Engineer: The target is the GTP-binding protein Era from a Paracoccaceae bacterium, possibly just one domain: MQDKSDVRITAEIWIAAYRASLERQGIPIYINKAGDKSAGAILVKVSTTGGHASLYHRVPNMNGQRFWTIFDTNAQEVINETINKQCSFDPDLWVLEIEDPKGRHLLDEFNF

The starting nanobody, numbered sequentially along its chain, is: EVQLVESGGGLVQAGGSLRLSCVASGITSGLDLMAWYRQPPGNERDWVATIFDDRTNYADSVKGRFTVSRDNAKNTLYLQMNSLEPEDTATYYCWDLFRRIWGQGTLVTVSS

This is the structural model for those sequences.
Amino acid sequence: MQDKSDVRITAEIWIAAYRASLERQGIPIYINKAGDKSAGAILVKVSTTGGHASLYHRVPNMNGQRFWTIFDTNAQEVINETINKQCSFDPDLWVLEIEDPKGRHLLDEFNF
Amino acid sequence: EVQLVESGGGLVQAGGSLRLSCVASGITSGLDLMAWYRQPPGNERDWVATIFDDRTNYADSVKGRFTVSRDNAKNTLYLQMNSLEPEDTATYYCWDLFRRIWGQGTLVTVSS
Repeated sequence: MQDKSDVRITAEIWIAAYRASLERQGIPIYINKAGDKSAGAILVKVSTTGGHASLYHRVPNMNGQRFWTIFDTNAQEVINETINKQCSFDPDLWVLEIEDPKGRHLLDEFNF
Repeated sequence: EVQLVESGGGLVQAGGSLRLSCVASGITSGLDLMAWYRQPPGNERDWVATIFDDRTNYADSVKGRFTVSRDNAKNTLYLQMNSLEPEDTATYYCWDLFRRIWGQGTLVTVSS
């Protein structure tokens, strides 16, 4: 019986839905680090050509709704270092990686 | 309890300068993974700049005009804004990636 748990779906279900959407568009996505299946926070690294990546995170707006926004755009190594530091602080964190030369990520459709 | 408090906003003529501050309270470690965002009236929050250790990075729209810096002894993040344009009008927020908290925002209005 689903429905009555809470306002938000689990991290695992969110990730499954996100992956399915990217796969329909032919955009490769990887789980670089699995986190807490219920409530783990999620970082999304979007790798482009030329050794660069953008790091996305989900933050609350004034109404308490969450939305995806860039934390940084930098060389792969700098983004990787940022991710590693955050993972050391939060062992429940999920890290997803998308590879797309044009930086497509579809996160605007997944602000829940 | 950790809190971030932005200040230094105000009304300034185009071409002018402002320095914003983001003071962190309730912490004993530094502000290693920080960013500035801004929310123009009626729009979503946009990334402005990131500071990670001694590295900084900026959105293209502010590169060369804005400088982020940090004083860990005062637990304060700064945003020096030069050559301000009316398009820079927004509420400016600091974000702590490590602790996942926002400040309350400080309004910057740039008049022509």

Analyst: All structures and binding effects here are computed estimates, untested by experiment.

Engineer: The first trial is W95E. This CDR3 tryptophan rests against the target's H57, V59 and F71. Does the mutation strengthen or weaken the complex?

Analyst: It is predicted to weaken it greatly, with no reliable bound structure. A charged glutamate probably cannot replace a broad ring on this largely nonpolar patch.

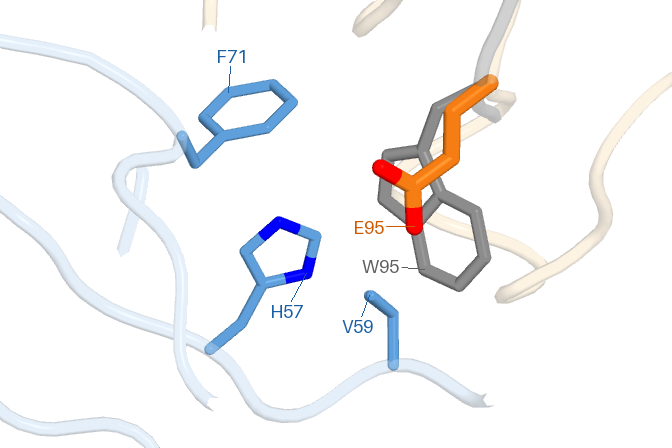
W95E overlaid on the earlier pose near H57, V59 and F71, with the old side chain gray, the new one orange and target residues blue. These views use one predicted model apiece and draw its polar contacts as dashes; the text counts only contacts that most of the models share.

Engineer: In CDR2, F52 lies against the target's helix at E81, T82 and K85. Would binding be better or worse after F52W?

Analyst: Much worse, the prediction says, and the binder's placement becomes uncertain. The larger ring may not fit.

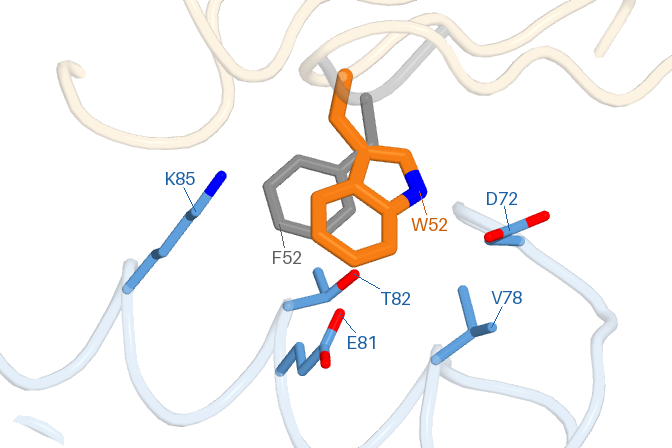
F52W beside target residues E81, T82 and K85.

Engineer: F98 in CDR3 touches the target's F89. After F98L, does binding go down?

Analyst: No, predicted binding goes up. Leucine keeps F89 and adds the target's K85 and Q86, perhaps fitting the helix more easily. The binder's R99 also reaches F89, though its D53 loses a salt bridge to K85. This becomes the incumbent.

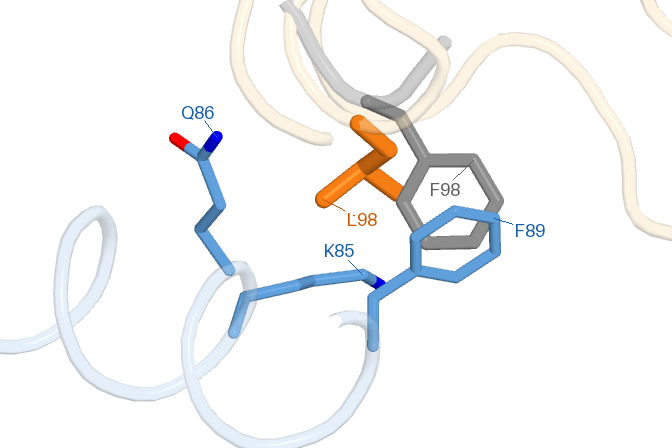
F98L beside target residues K85, Q86 and F89.

Engineer: Does L98M, replacing that leucine against the target's K85, Q86 and F89, strengthen or weaken the complex?

Analyst: It weakens the modeled complex. Methionine keeps K85 and F89 and hydrogen-bonds to Q86 through its backbone, while the binder's L97 stops packing on Q86. These shifts offer no clear explanation.

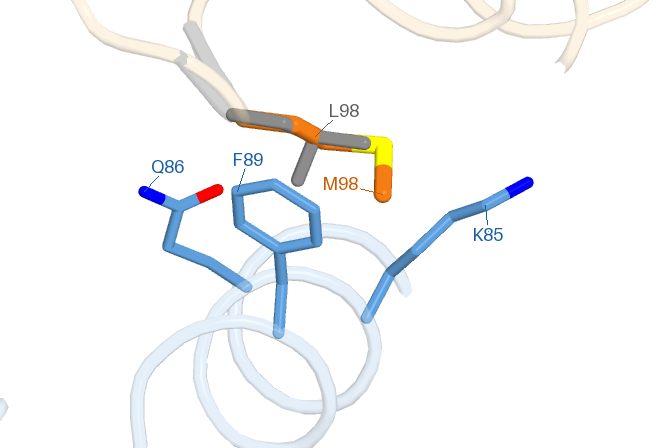
L98M beside target residues K85, Q86 and F89.

Engineer: T50 in CDR2 hydrogen-bonds to the backbone of the target's F71 and touches F71 and D72. Is T50Y better or worse?

Analyst: Far worse by prediction, with no dependable docking arrangement. Tyrosine is probably too large to sit so near the target's strand.

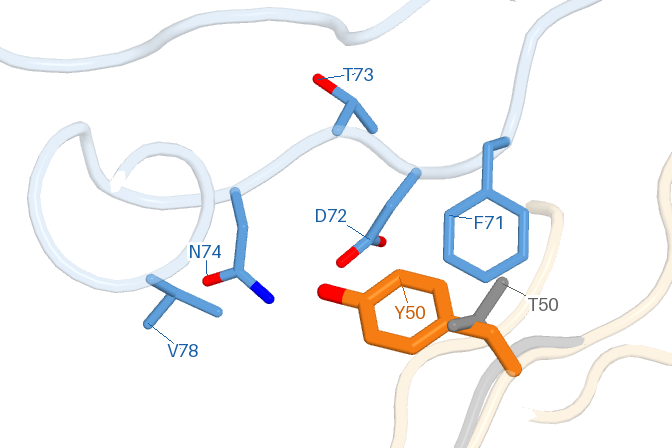
T50Y overlaid on the earlier pose near target residues F71 and D72.

Engineer: N57, also in CDR2, hydrogen-bonds to the target's D72 and the backbone of T73. Does N57Y lower binding?

Analyst: Yes, computed binding falls sharply, and no convincing complex emerges. A long ring likely cannot reproduce the compact amide's bonds.

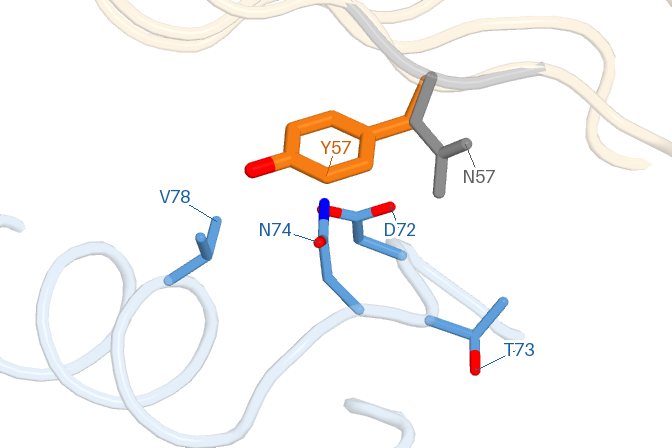
N57Y overlaid on the earlier pose near target residues D72 and T73.

Engineer: L33 in CDR1 leans on the target's F71 and T82. Does L33D strengthen or weaken the complex?

Analyst: It is predicted to strengthen it greatly. Aspartate forms a salt bridge with the target's K85, the binder's D53 regains its own, and the binder's R55 pairs with the target's D72. This charge matching probably outweighs some lost contact with F71. The incumbent is now F98L+L33D.

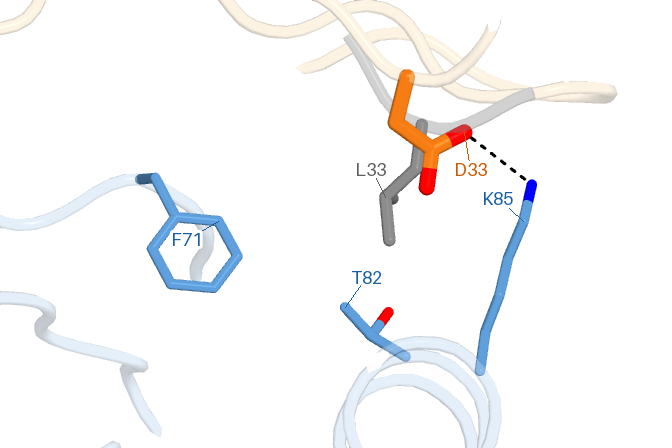
L33D beside target residues F71, T82 and K85.

Engineer: Would binding be better or worse with D53S, at that CDR2 salt bridge to the target's K85?

Analyst: Neither, it is expected to be similar. Serine hydrogen-bonds to K85, and the binder's D32 and D33 may already supply enough negative charge. The incumbent keeps D53.

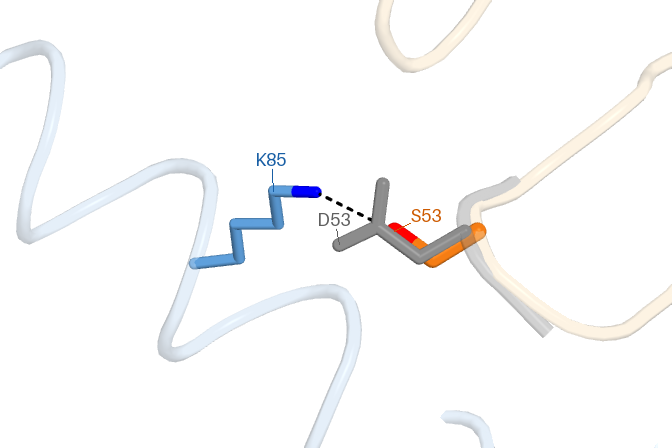
D53S beside target residue K85.

Engineer: The incumbent's L98 now touches only the target's F89. Does reverting it with L98F reduce binding?

Analyst: No, predicted binding stays level. Phenylalanine contacts the target's K85, Q86 and F89. Leucine's earlier advantage apparently depends on the surrounding design, but L98 stays.

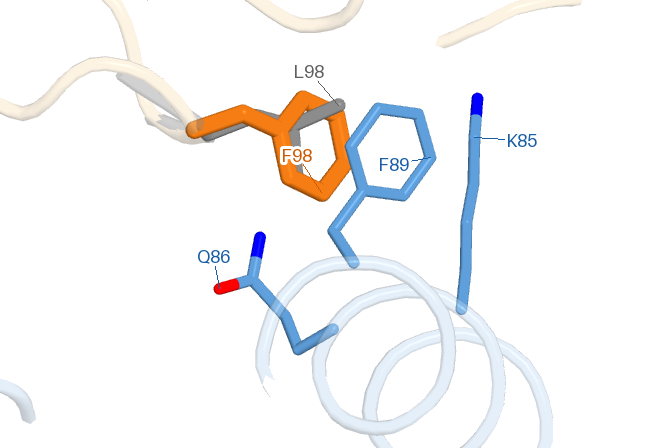
L98F beside target residues K85, Q86 and F89.

Engineer: Besides its salt bridge to the target's D72, R55 in CDR2 touches V78 and hydrogen-bonds to T82. Does R55Y strengthen or weaken the complex?

Analyst: It weakens it greatly in the model. Tyrosine reaches all the same partners, but a hydrogen bond replaces the salt bridge, suggesting that positive charge matters.

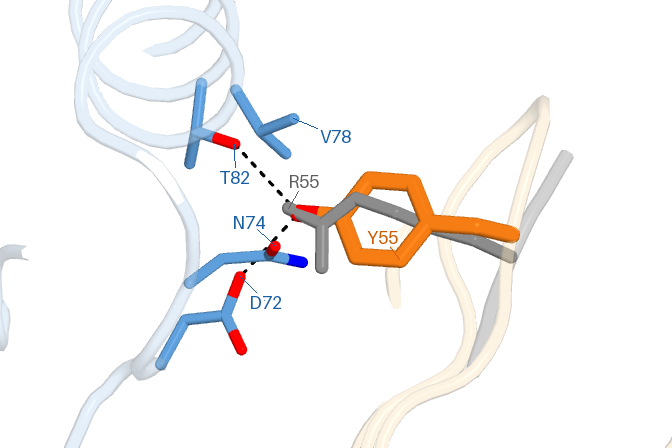
R55Y beside target residues D72, V78 and T82.

Engineer: The binder's F52 now sits against the target's D72 and T82. Is F52D better or worse?

Analyst: Worse, as computed. Aspartate hydrogen-bonds to T82 and pairs with the target's K85, but the binder's D53 and R55 lose their salt bridges. Another acid may overcrowd the negative charges around K85.

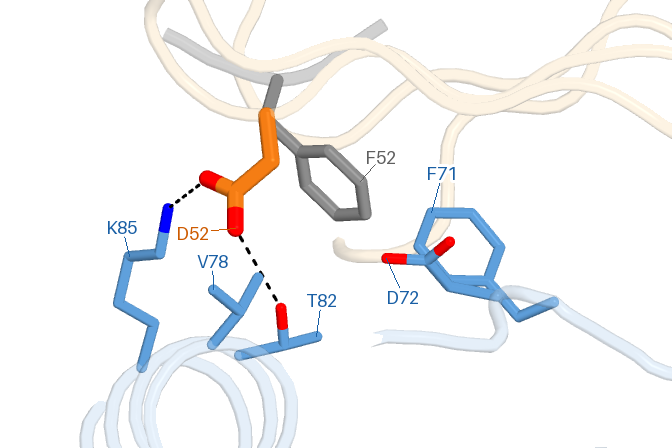
F52D beside target residues D72, T82 and K85.

Engineer: With D33 present and L98 against the target's F89, does L98M bring binding down?

Analyst: No, the prediction is level this time. Methionine touches the target's K85, Q86 and F89, so this background seems to accept several large nonpolar residues. Leucine stays.

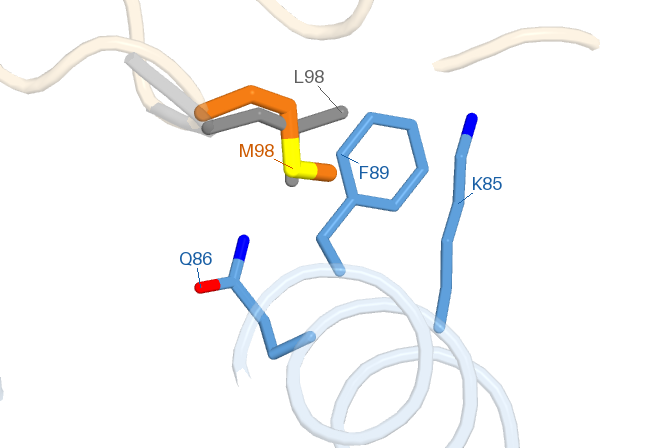
L98M in the D33 background beside target residues K85, Q86 and F89.

Engineer: Back at R55, which contacts the target's D72, V78 and T82, does R55N strengthen or weaken the complex?

Analyst: A large weakening is predicted. Asparagine makes no lasting contact with the target. It is neutral like tyrosine, and probably too short as well.

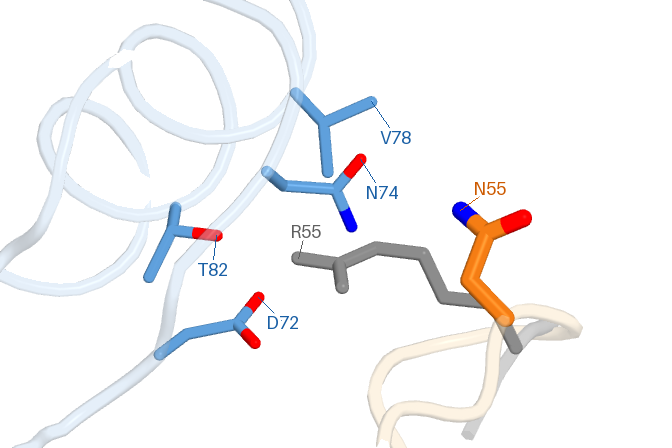
R55N beside target residues D72, V78 and T82.

Engineer: Would L98S, replacing the leucine against the target's F89, be better or worse?

Analyst: Much worse in the model. Serine still touches F89, but presumably buries too little of its ring compared with leucine, methionine or phenylalanine.

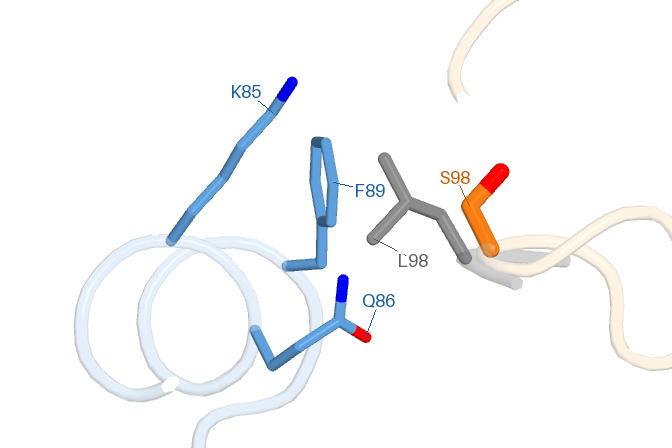
L98S beside target residues K85, Q86 and F89.

Engineer: R99 in CDR3 only grazes the target's F89. Does binding drop after R99S?

Analyst: Yes, predicted binding drops steeply. Serine has no stable target contact, and the binder's D32 loses its salt bridge to the target's K85. The arginine may support the binding loops indirectly, since its own slight contact hardly explains this.

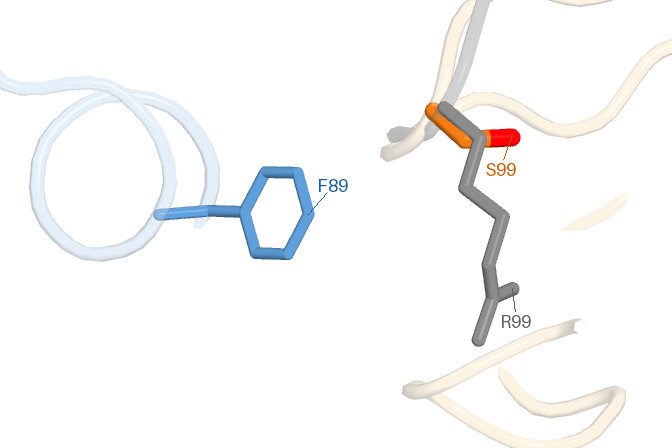
R99S beside target residue F89.

Engineer: L97 in CDR3 rests on the target's F71. Does L97F strengthen or weaken the complex?

Analyst: It weakens the computed complex greatly. The ring keeps F71 and adds the target's H57, but the binder's W47 packing and T50 hydrogen bond with F71 disappear. Extra bulk probably displaces these neighbors.

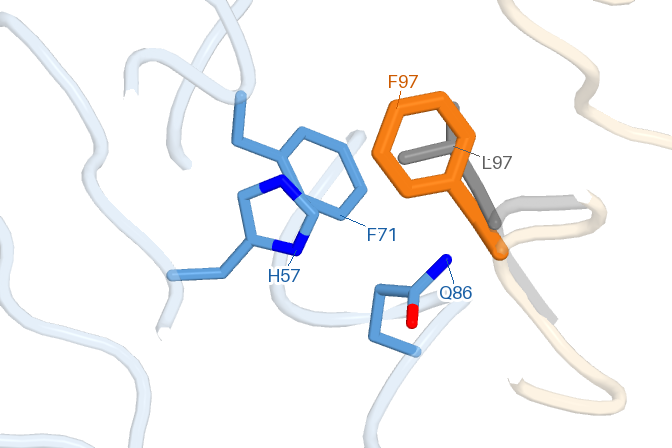
L97F beside target residues H57, F71 and Q86.

Engineer: R100 in CDR3 forms a salt bridge with the target's D90. Is R100K better or worse?

Analyst: Predicted to be worse. Lysine keeps the bridge, while the binder's W95 loses touch with the target's P60. Arginine's shape may matter beyond its charge.

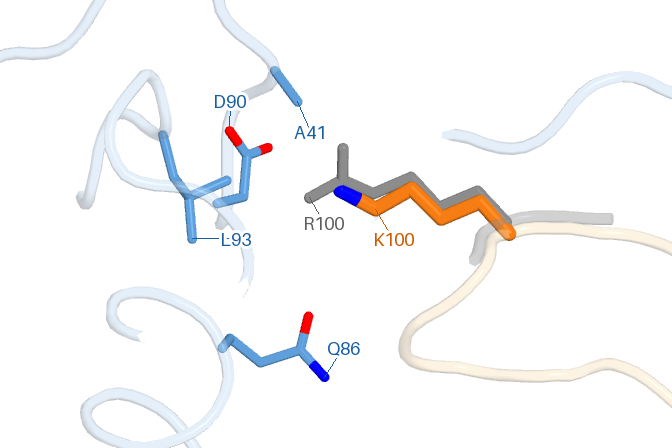
R100K beside target residues Q86, D90 and L93.

Engineer: Does F52S, removing the ring against the target's D72 and T82, lower binding?

Analyst: No, modeled binding holds about level. Serine only brushes the target's F71 and T82. The binder's R55 loses its bridge to D72, while D33 gains contacts with the target's F71 and Q86, perhaps compensating. The ring seems dispensable, though the incumbent keeps it.

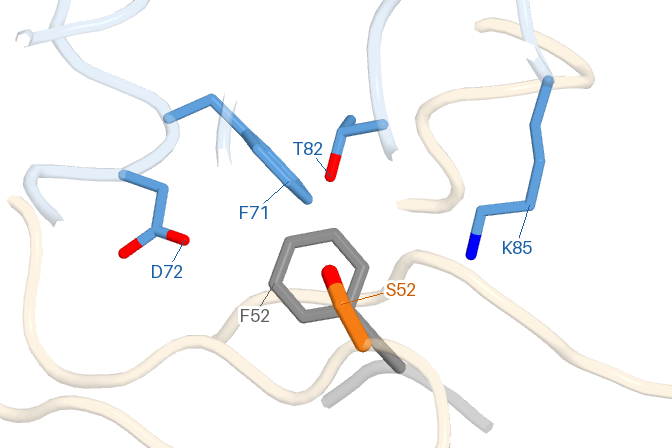
F52S beside target residues F71, D72 and T82.

Engineer: Which design is best overall?

Analyst: F98L+L33D, predicted to bind far better than the start, with a confidently modeled interface: EVQLVESGGGLVQAGGSLRLSCVASGITSGLDDMAWYRQPPGNERDWVATIFDDRTNYADSVKGRFTVSRDNAKNTLYLQMNSLEPEDTATYYCWDLLRRIWGQGTLVTVSS

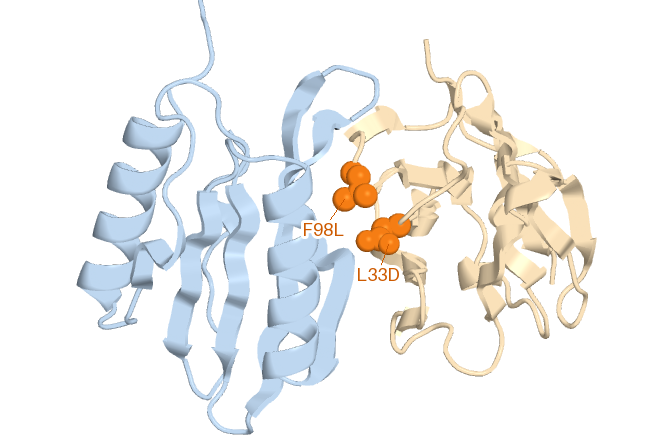
The final complex, with the target pale blue, the binder pale orange and the side chains of L33D and F98L as orange spheres.

Engineer: What does this target want from a binder?

Analyst: The predictions favor charge matching around a closely fitted core. The target's K85 takes acids at binder positions 32 and 33, with aspartate at 33 giving the largest gain, while 53 can be serine. Arginine is preferred at binder position 55 near the target's D72, at 100 facing D90, and at 99 despite little direct contact.

Against the target's strands, the binder does best keeping W95, L97 and the compact, hydrogen-bonding T50 and N57. Its framework Y37, R45, W47 and W102 also make contact, but no trial varies them. Binder position 98 needs a sizable nonpolar side chain against the target's F89, and 52 accepts phenylalanine or serine.

In the binder, the predictions argue against bigger aromatics at 50, 52, 57 and 97, acids at 52 and 95, serine at 98 and 99, neutral replacements at 55, and lysine at 100.